# Fitting a nanobody to a DUF433 domain-containing protein

Let's begin with an isoleucine. It sits on a helix of our target, a bacterial DUF433 domain-containing protein, and side chains from our nanobody's CDR1 and CDR2 loops gather around it.

Here is the target: MGARQSTAEAVLSCVEQTQVQRTEHPHIVRIPGVCGGEPVIENTRISVRLIAGYYKAGMTVEEILRDYPHLAAAAVYDAISYYIDHQAEIEALIEANRIEHVLQRTGLQLGKDGIISRPNQA

And here is the starting nanobody: EVQLVESGGGLVQPGRSLTLSCAASGFTVSSYFTGWYRQAPGKQRELVAAIYEYQTLYADSVKGRFTISRDNAKNSIYLQMNSLRPEDTALYYCAALLLDEPGWYWGQGTQVTVSS

Computed backbone of the complex, before any changes:
Amino acid sequence: MGARQSTAEAVLSCVEQTQVQRTEHPHIVRIPGVCGGEPVIENTRISVRLIAGYYKAGMTVEEILRDYPHLAAAAVYDAISYYIDHQAEIEALIEANRIEHVLQRTGLQLGKDGIISRPNQA
Amino acid sequence: EVQLVESGGGLVQPGRSLTLSCAASGFTVSSYFTGWYRQAPGKQRELVAAIYEYQTLYADSVKGRFTISRDNAKNSIYLQMNSLRPEDTALYYCAALLLDEPGWYWGQGTQVTVSS
């Protein structure tokens, strides 16, 4: 059970410390329950997949930092470096997060005419 | 509370350009599916363009002419409409899908009329 449905406030005998799984990249960690355990920038919910997506779309690190001003530049560069070291993993995450798949996970479909609807809605 | 306010509509001649703006409050545009829909009289509302994270999506009828963009500092999205045609005449709505609070939010719309 990650922190998704509940806060870190557990029963007294089980006061939870988030179990941070460090990677070989100093700013990149995995935390069960945060973004499904994907690699994220430490102390944030900003995934490597997201940063890599912006990077592949042609955004500079400076442009990314304008959109996420709470991030350190070193962490953004480290996320890009992690992506380069783990391309197959991160590319699979990018594919799984295409707009079409995100809509499907919320129970919605994008029709050919651009109308977004719930399947099986009468 | 979530609000979306469109502006920038008007009457323009065919071949000209307009920029629509949508100011959002109550959520951060960078984190949600947001976009533009339009509705002409007697027709169904249709998607024009959408943006989600780094991804954009366009209706086929506007590809190459319209560009969606986002300014996170102003918490706003924009629609640059170039090479306007009479068929683009419609009420244009800003819309957002808040995935962690499932449901669509809509602005009141801004009218675009393309006519000689």

That isoleucine is target I99. Nearby, CDR2 also reaches a helix carrying target R49, L50, G53 and Y54, while CDR3 lies against target V102, T106, L108 and I116. Numbering runs sequentially along each chain, with no antibody scheme.

Every structure and binding effect here comes from computation, not measurement. We compare each mutant with the best design so far, which I call the parent.

## L to Y at position 97

The predicted binding outlook for L to Y at position 97 is positive. In CDR3, the leucine rests against target L108. With tyrosine, the nanobody shifts and the ring meets target T106, which also gains binder W104 as a partner and loses binder L99. The benefit may come from this rearrangement as much as from the ring itself. This mutant becomes the parent.

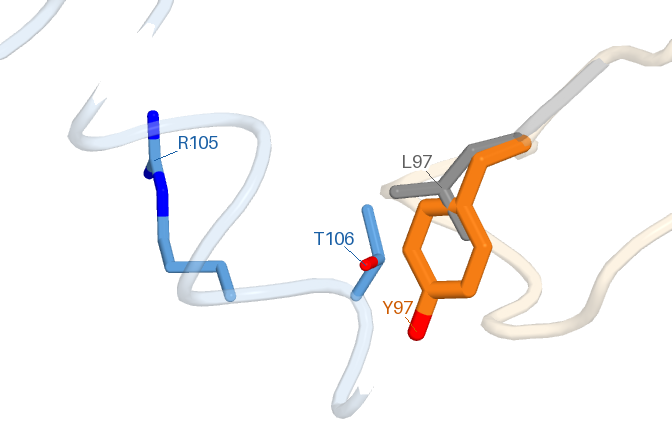
L to Y at position 97 beside target R105 and T106, with the old binder laid onto the new pose, the old side chain gray, the new one orange and target residues blue. These views use one predicted model apiece and draw its polar contacts as dashes; some don't hold up in repeat predictions, and the text doesn't count them.

## I to V at position 51, E to D at 53, L to F at 57

These three CDR2 mutations likely make a far looser binder than the parent, by prediction. V51 gives up a faint contact with target I99, while F57 still leans on it. D53 keeps the glutamate's salt bridge to target R49 and its contacts with L50 and Y54. The pose moves, though, and binder W104 leaves target T106. We cannot blame any single mutation, and none is kept.

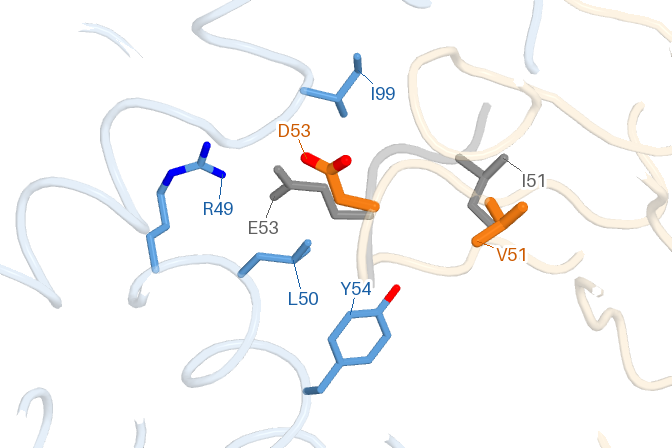
E to D at position 53 and I to V at 51, with target R49, L50, Y54 and I99.

## Y to V at position 54, T to N at 56, W to V at 104

In this model, the trio appears to leave the nanobody much worse at binding. V54 still meets target G53 and Y54, but N56 loses a light touch on I99, and V104 trades target T106 and L108 for a brush with R118. The shifted pose adds contacts elsewhere, including a salt bridge from binder D100 to target R45. Presumably these cannot replace two broad aromatic surfaces. The parent stays.

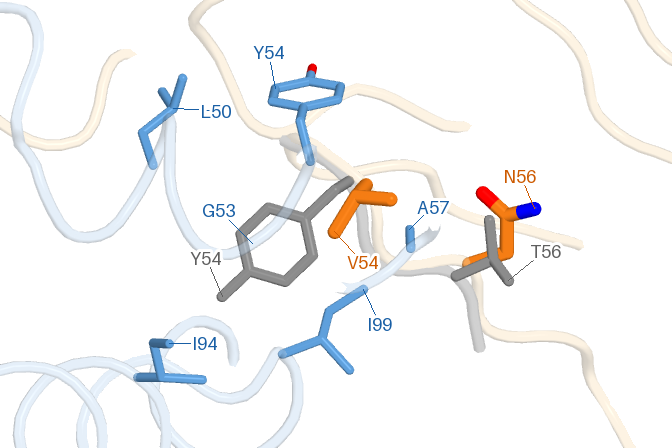
Y to V at position 54 and T to N at 56, with target L50, G53, Y54 and I99.

## E to D at position 53, L to M at 57

With this pair, predicted binding suffers badly, so we discard it. Yet D53 retains the salt bridge to target R49, and M57 extends from target I99 to E100 and L103. The contacts don't explain the loss. Both mutants carrying D53 shift and fare poorly, so perhaps the shorter acid reaches R49 only by compromising the fit, but it is never tested alone.

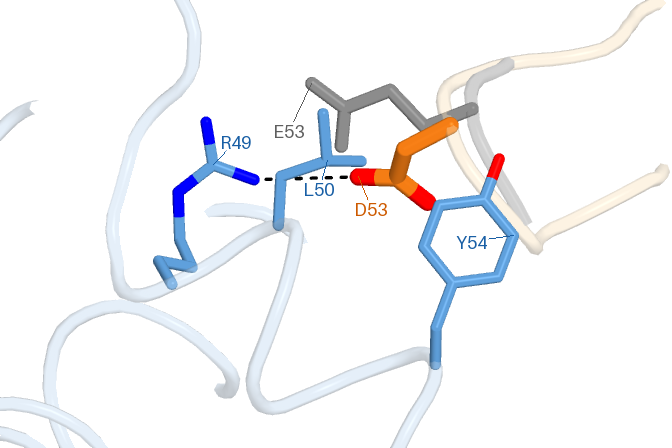
E to D at position 53, with target R49, L50 and Y54.

## Q to W at position 55

For Q to W at position 55, the computed outlook is strongly negative. This CDR2 glutamine hydrogen-bonds to the backbone of target N97 and I99 and lies against R98. Tryptophan still touches I99 but makes neither bond, and as the pose changes, binder F33 loses I99 too. Exposed backbone probably needs a polar partner that this bulky ring cannot position. We keep the glutamine.

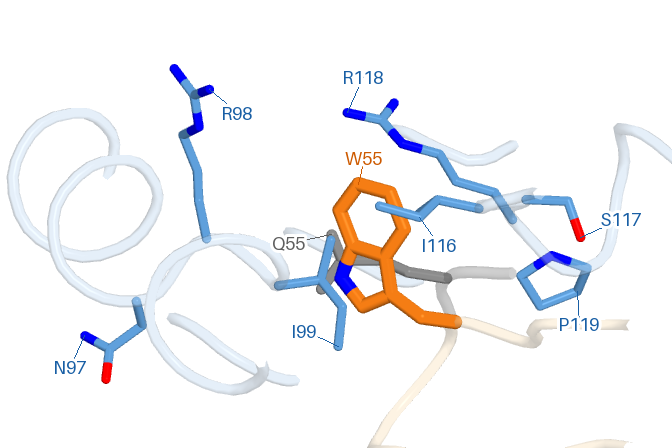
Q to W at position 55, with target N97, R98, I99 and I116 through P119.

## A to N at position 59

A to N at position 59 is expected to make the binder neither tighter nor looser. The alanine, at the end of CDR2, only grazes target D113, and asparagine grazes D113 and G114. Its amide finds no steady hydrogen bond at this rim of the interface, and the parent stands.

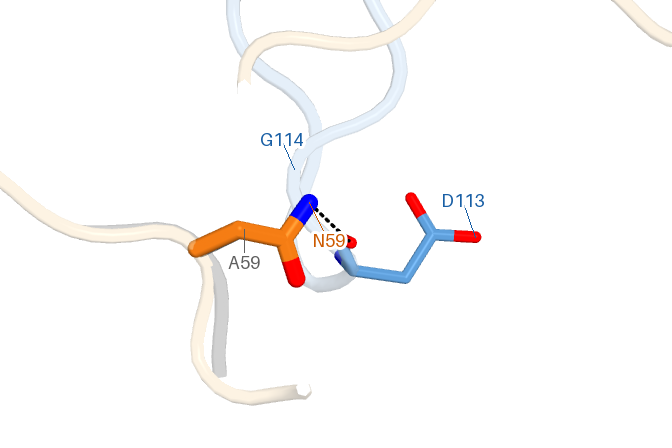
A to N at position 59, with target D113 and G114.

## W to E at position 104

As modelled, W to E at position 104 leaves the nanobody worse at binding. The CDR3 tryptophan covers target T106 and L108. Glutamate, in an altered pose, forms a salt bridge with target R118 instead. A charge pair competes with water, and this one apparently does not repay the lost nonpolar contact. Tryptophan stays.

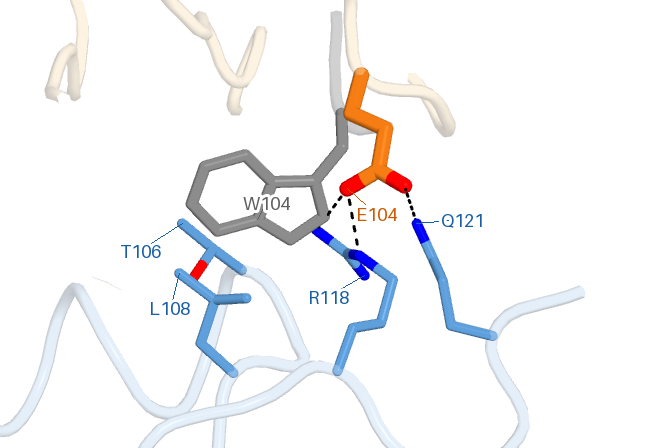
W to E at position 104, with target T106, L108, R118 and Q121.

## Y to D at position 52

As for Y to D at position 52, computed binding suffers severely. The CDR2 tyrosine sits against target I99 and V102. With aspartate, the complex has no reliable predicted arrangement, so I have no new contacts to describe. A small charged group is plausibly a poor match for those greasy side chains, and we retain the ring.

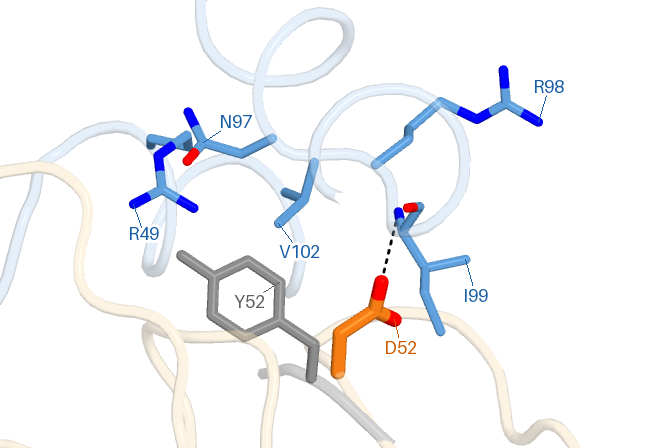
Y to D at position 52, with target R49, N97, R98, I99 and V102.

## S to R at position 30, F to L at 33, Q to E at 55

The predicted outlook for this combination is positive. In CDR1, S30 hardly reaches target Y68, whereas the long arginine lies along D67 and Y68 and hydrogen-bonds to the D67 backbone. L33 preserves the phenylalanine's contacts with target I99, V102 and L103.

E55 keeps the backbone bond to target I99, loses the one to N97, and sits near the like charge of E100. The pose shifts, and binder R70 loses its bond to target Y54. Arginine's reach is a tempting explanation, but the credit belongs to the group, which becomes our parent.

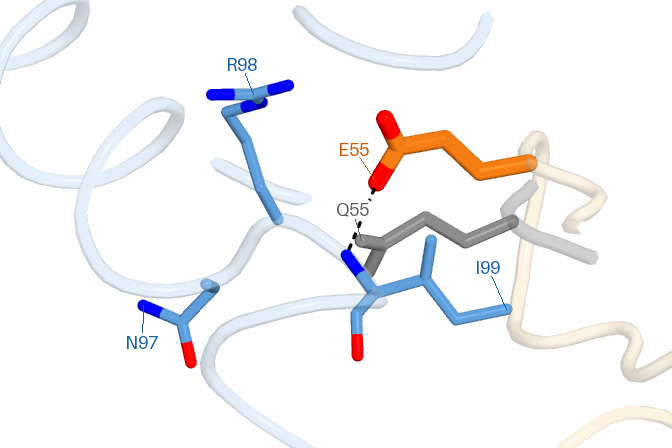
Q to E at position 55, with target N97, R98 and I99.

## Y to W at position 54

Y to W at position 54 likely leaves predicted binding about as tight as the parent's. The binder's tyrosine rests on target G53 and Y54, where glycine's lack of a side chain leaves room for a flat ring. Tryptophan shifts the pose and spreads onto target L50 and A57 as well. The wider coverage brings no clear gain, so tyrosine remains.

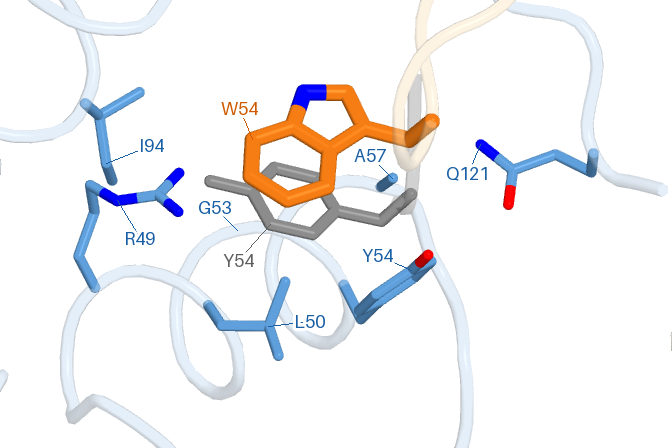
Y to W at position 54, with target L50, G53, Y54 and A57.

## T to K at position 28

In this model, T to K at position 28 appears to leave the nanobody no better or worse at binding. Neither side chain holds a contact with the target from this CDR1 position, so the added charge seems to have nothing to work with. We keep the parent.

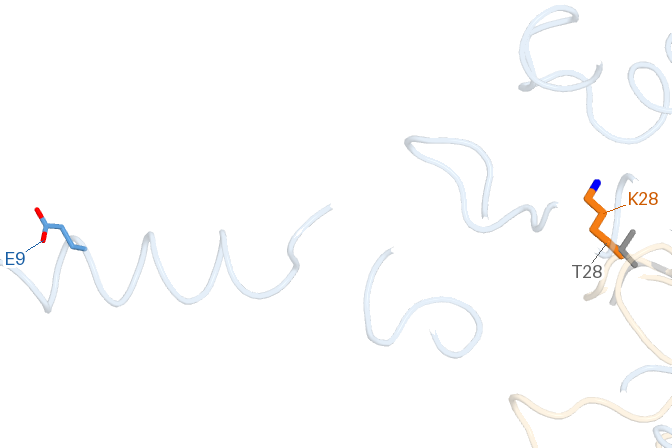
T to K at position 28, with target E9.

## S to D at position 31, T to I at 56

With these two mutations, predicted binding improves. D31 in CDR1 just brushes target Y68, where serine has no stable contact, and I56 skims target I99 as threonine does. The clearer change lies elsewhere: binder Y54 gains a hydrogen bond to target R49. The benefit may therefore be indirect, and we cannot divide it between the mutations. Both go into the new parent.

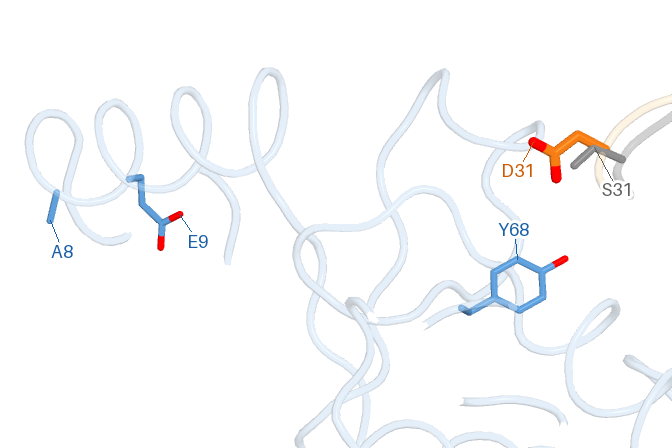
S to D at position 31, with target A8, E9 and Y68.

## L to I at position 57, Y to N at 97

The computed outlook for this pair is neutral. I57 keeps the leucine's contacts with target I99 and E100 and adds L103. N97 still meets target T106, and binder L99 picks up target V102. So position 97 may not need a ring, although one mutation could be masking the other. Neither is carried forward.

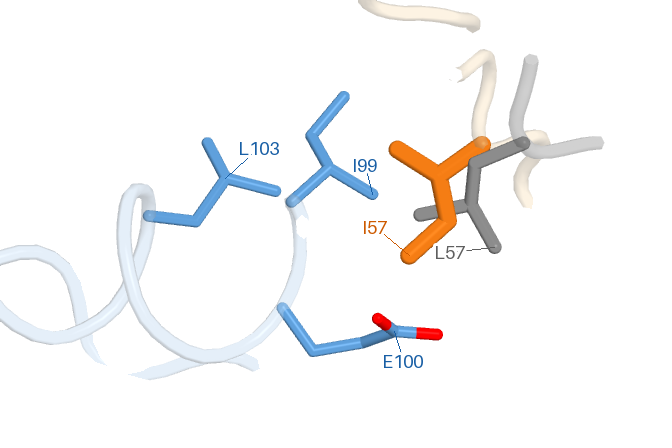
L to I at position 57, with target I99, E100 and L103.

## Y to I at position 54

Y to I at position 54 is predicted to make a much looser binder. The tyrosine bonds to target R49 and covers L50, G53 and Y54, while isoleucine reaches only target Y54. Binder L57 also lets go of target E100, although binder E55 gains a salt bridge to target R98. Hydrophobicity alone seems insufficient here, probably because a branched side chain cannot lie flat along the helix. The parent stays.

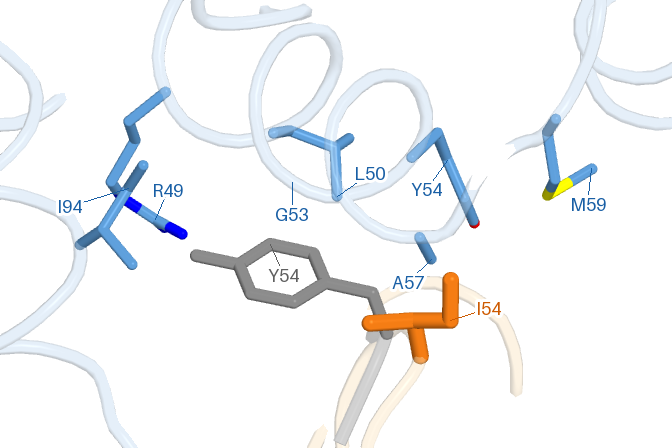
Y to I at position 54, with target R49, L50, G53 and Y54.

## E to Q at position 55, Y to L at 97, W to R at 104

As modelled, these three leave the nanobody no better or worse at binding. Q55 recovers the backbone bond to target N97 and removes the like charge beside E100, while L97 holds on to target T106. R104 loses the tryptophan's contacts with target L103, T106 and L108. In the shifted pose, binder L33 gains target V102, and binder Y54 loses its bond to R49. Gains and losses may simply cancel, and the parent is unchanged.

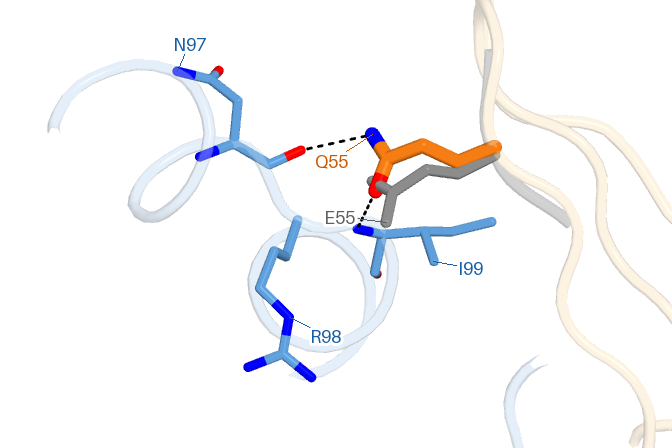
E to Q at position 55, with target N97, R98 and I99.

## Y to W at position 54, alongside D31 and I56

When Y to W at position 54 is made in this newer parent, predicted binding is essentially unaffected. Tryptophan forfeits the hydrogen bond to target R49, keeps L50, G53 and Y54, and adds A57. Elsewhere, packing is lost between binder R30 and target D67, and between binder L57 and target E100. Again either ring seems to serve, and we keep tyrosine.

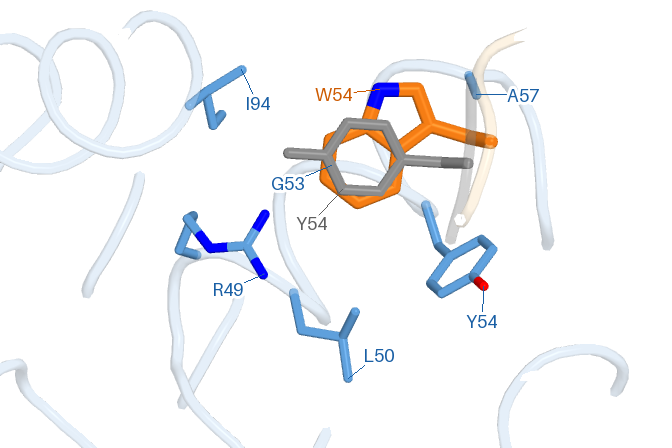
Y to W at position 54, with target R49, L50, G53, Y54 and A57.

## What this target wants

The best design, predicted to bind far better than the start, carries R30, D31, L33, E55, I56 and Y97.

Here is its sequence: EVQLVESGGGLVQPGRSLTLSCAASGFTVRDYLTGWYRQAPGKQRELVAAIYEYEILYADSVKGRFTISRDNAKNSIYLQMNSLRPEDTALYYCAAYLLDEPGWYWGQGTQVTVSS

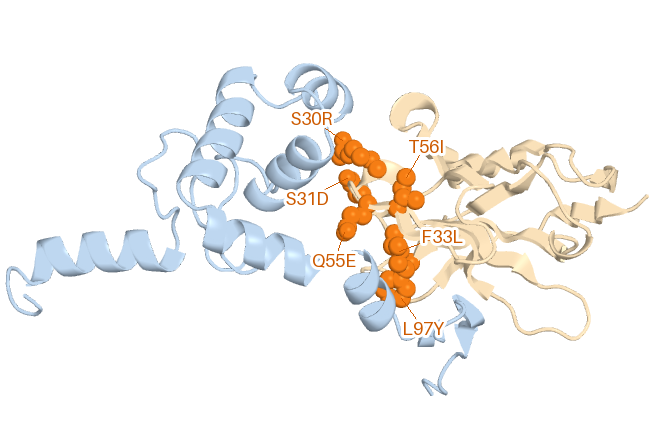
The whole final complex, with the target pale blue, the binder pale orange and side chains that differ from the start as orange spheres.

So let's return to target I99. The predictions favor nonpolar company for it, from binder L33, Y52 and L57, with glutamine or glutamate at position 55 to bond to its backbone. On the helix carrying target R49, they favor glutamate at binder position 53 for the salt bridge, and tyrosine or tryptophan at 54 to lie over the glycine.

Around that core, the favored design has R30 reaching target D67 and Y68, Y97 on target T106, and W104 across target L103, T106 and L108. Hold these preferences more loosely. R30, like L33, D31 and I56, arrives only in company, and both CDR3 rings can be replaced in some combinations without a predicted loss.

The predictions argue against an acid at binder position 52 or 104, a branched aliphatic residue at 54, tryptophan at 55 and, less certainly, aspartate at 53. They also warn against trusting a new salt bridge when its price is a well-seated aromatic ring.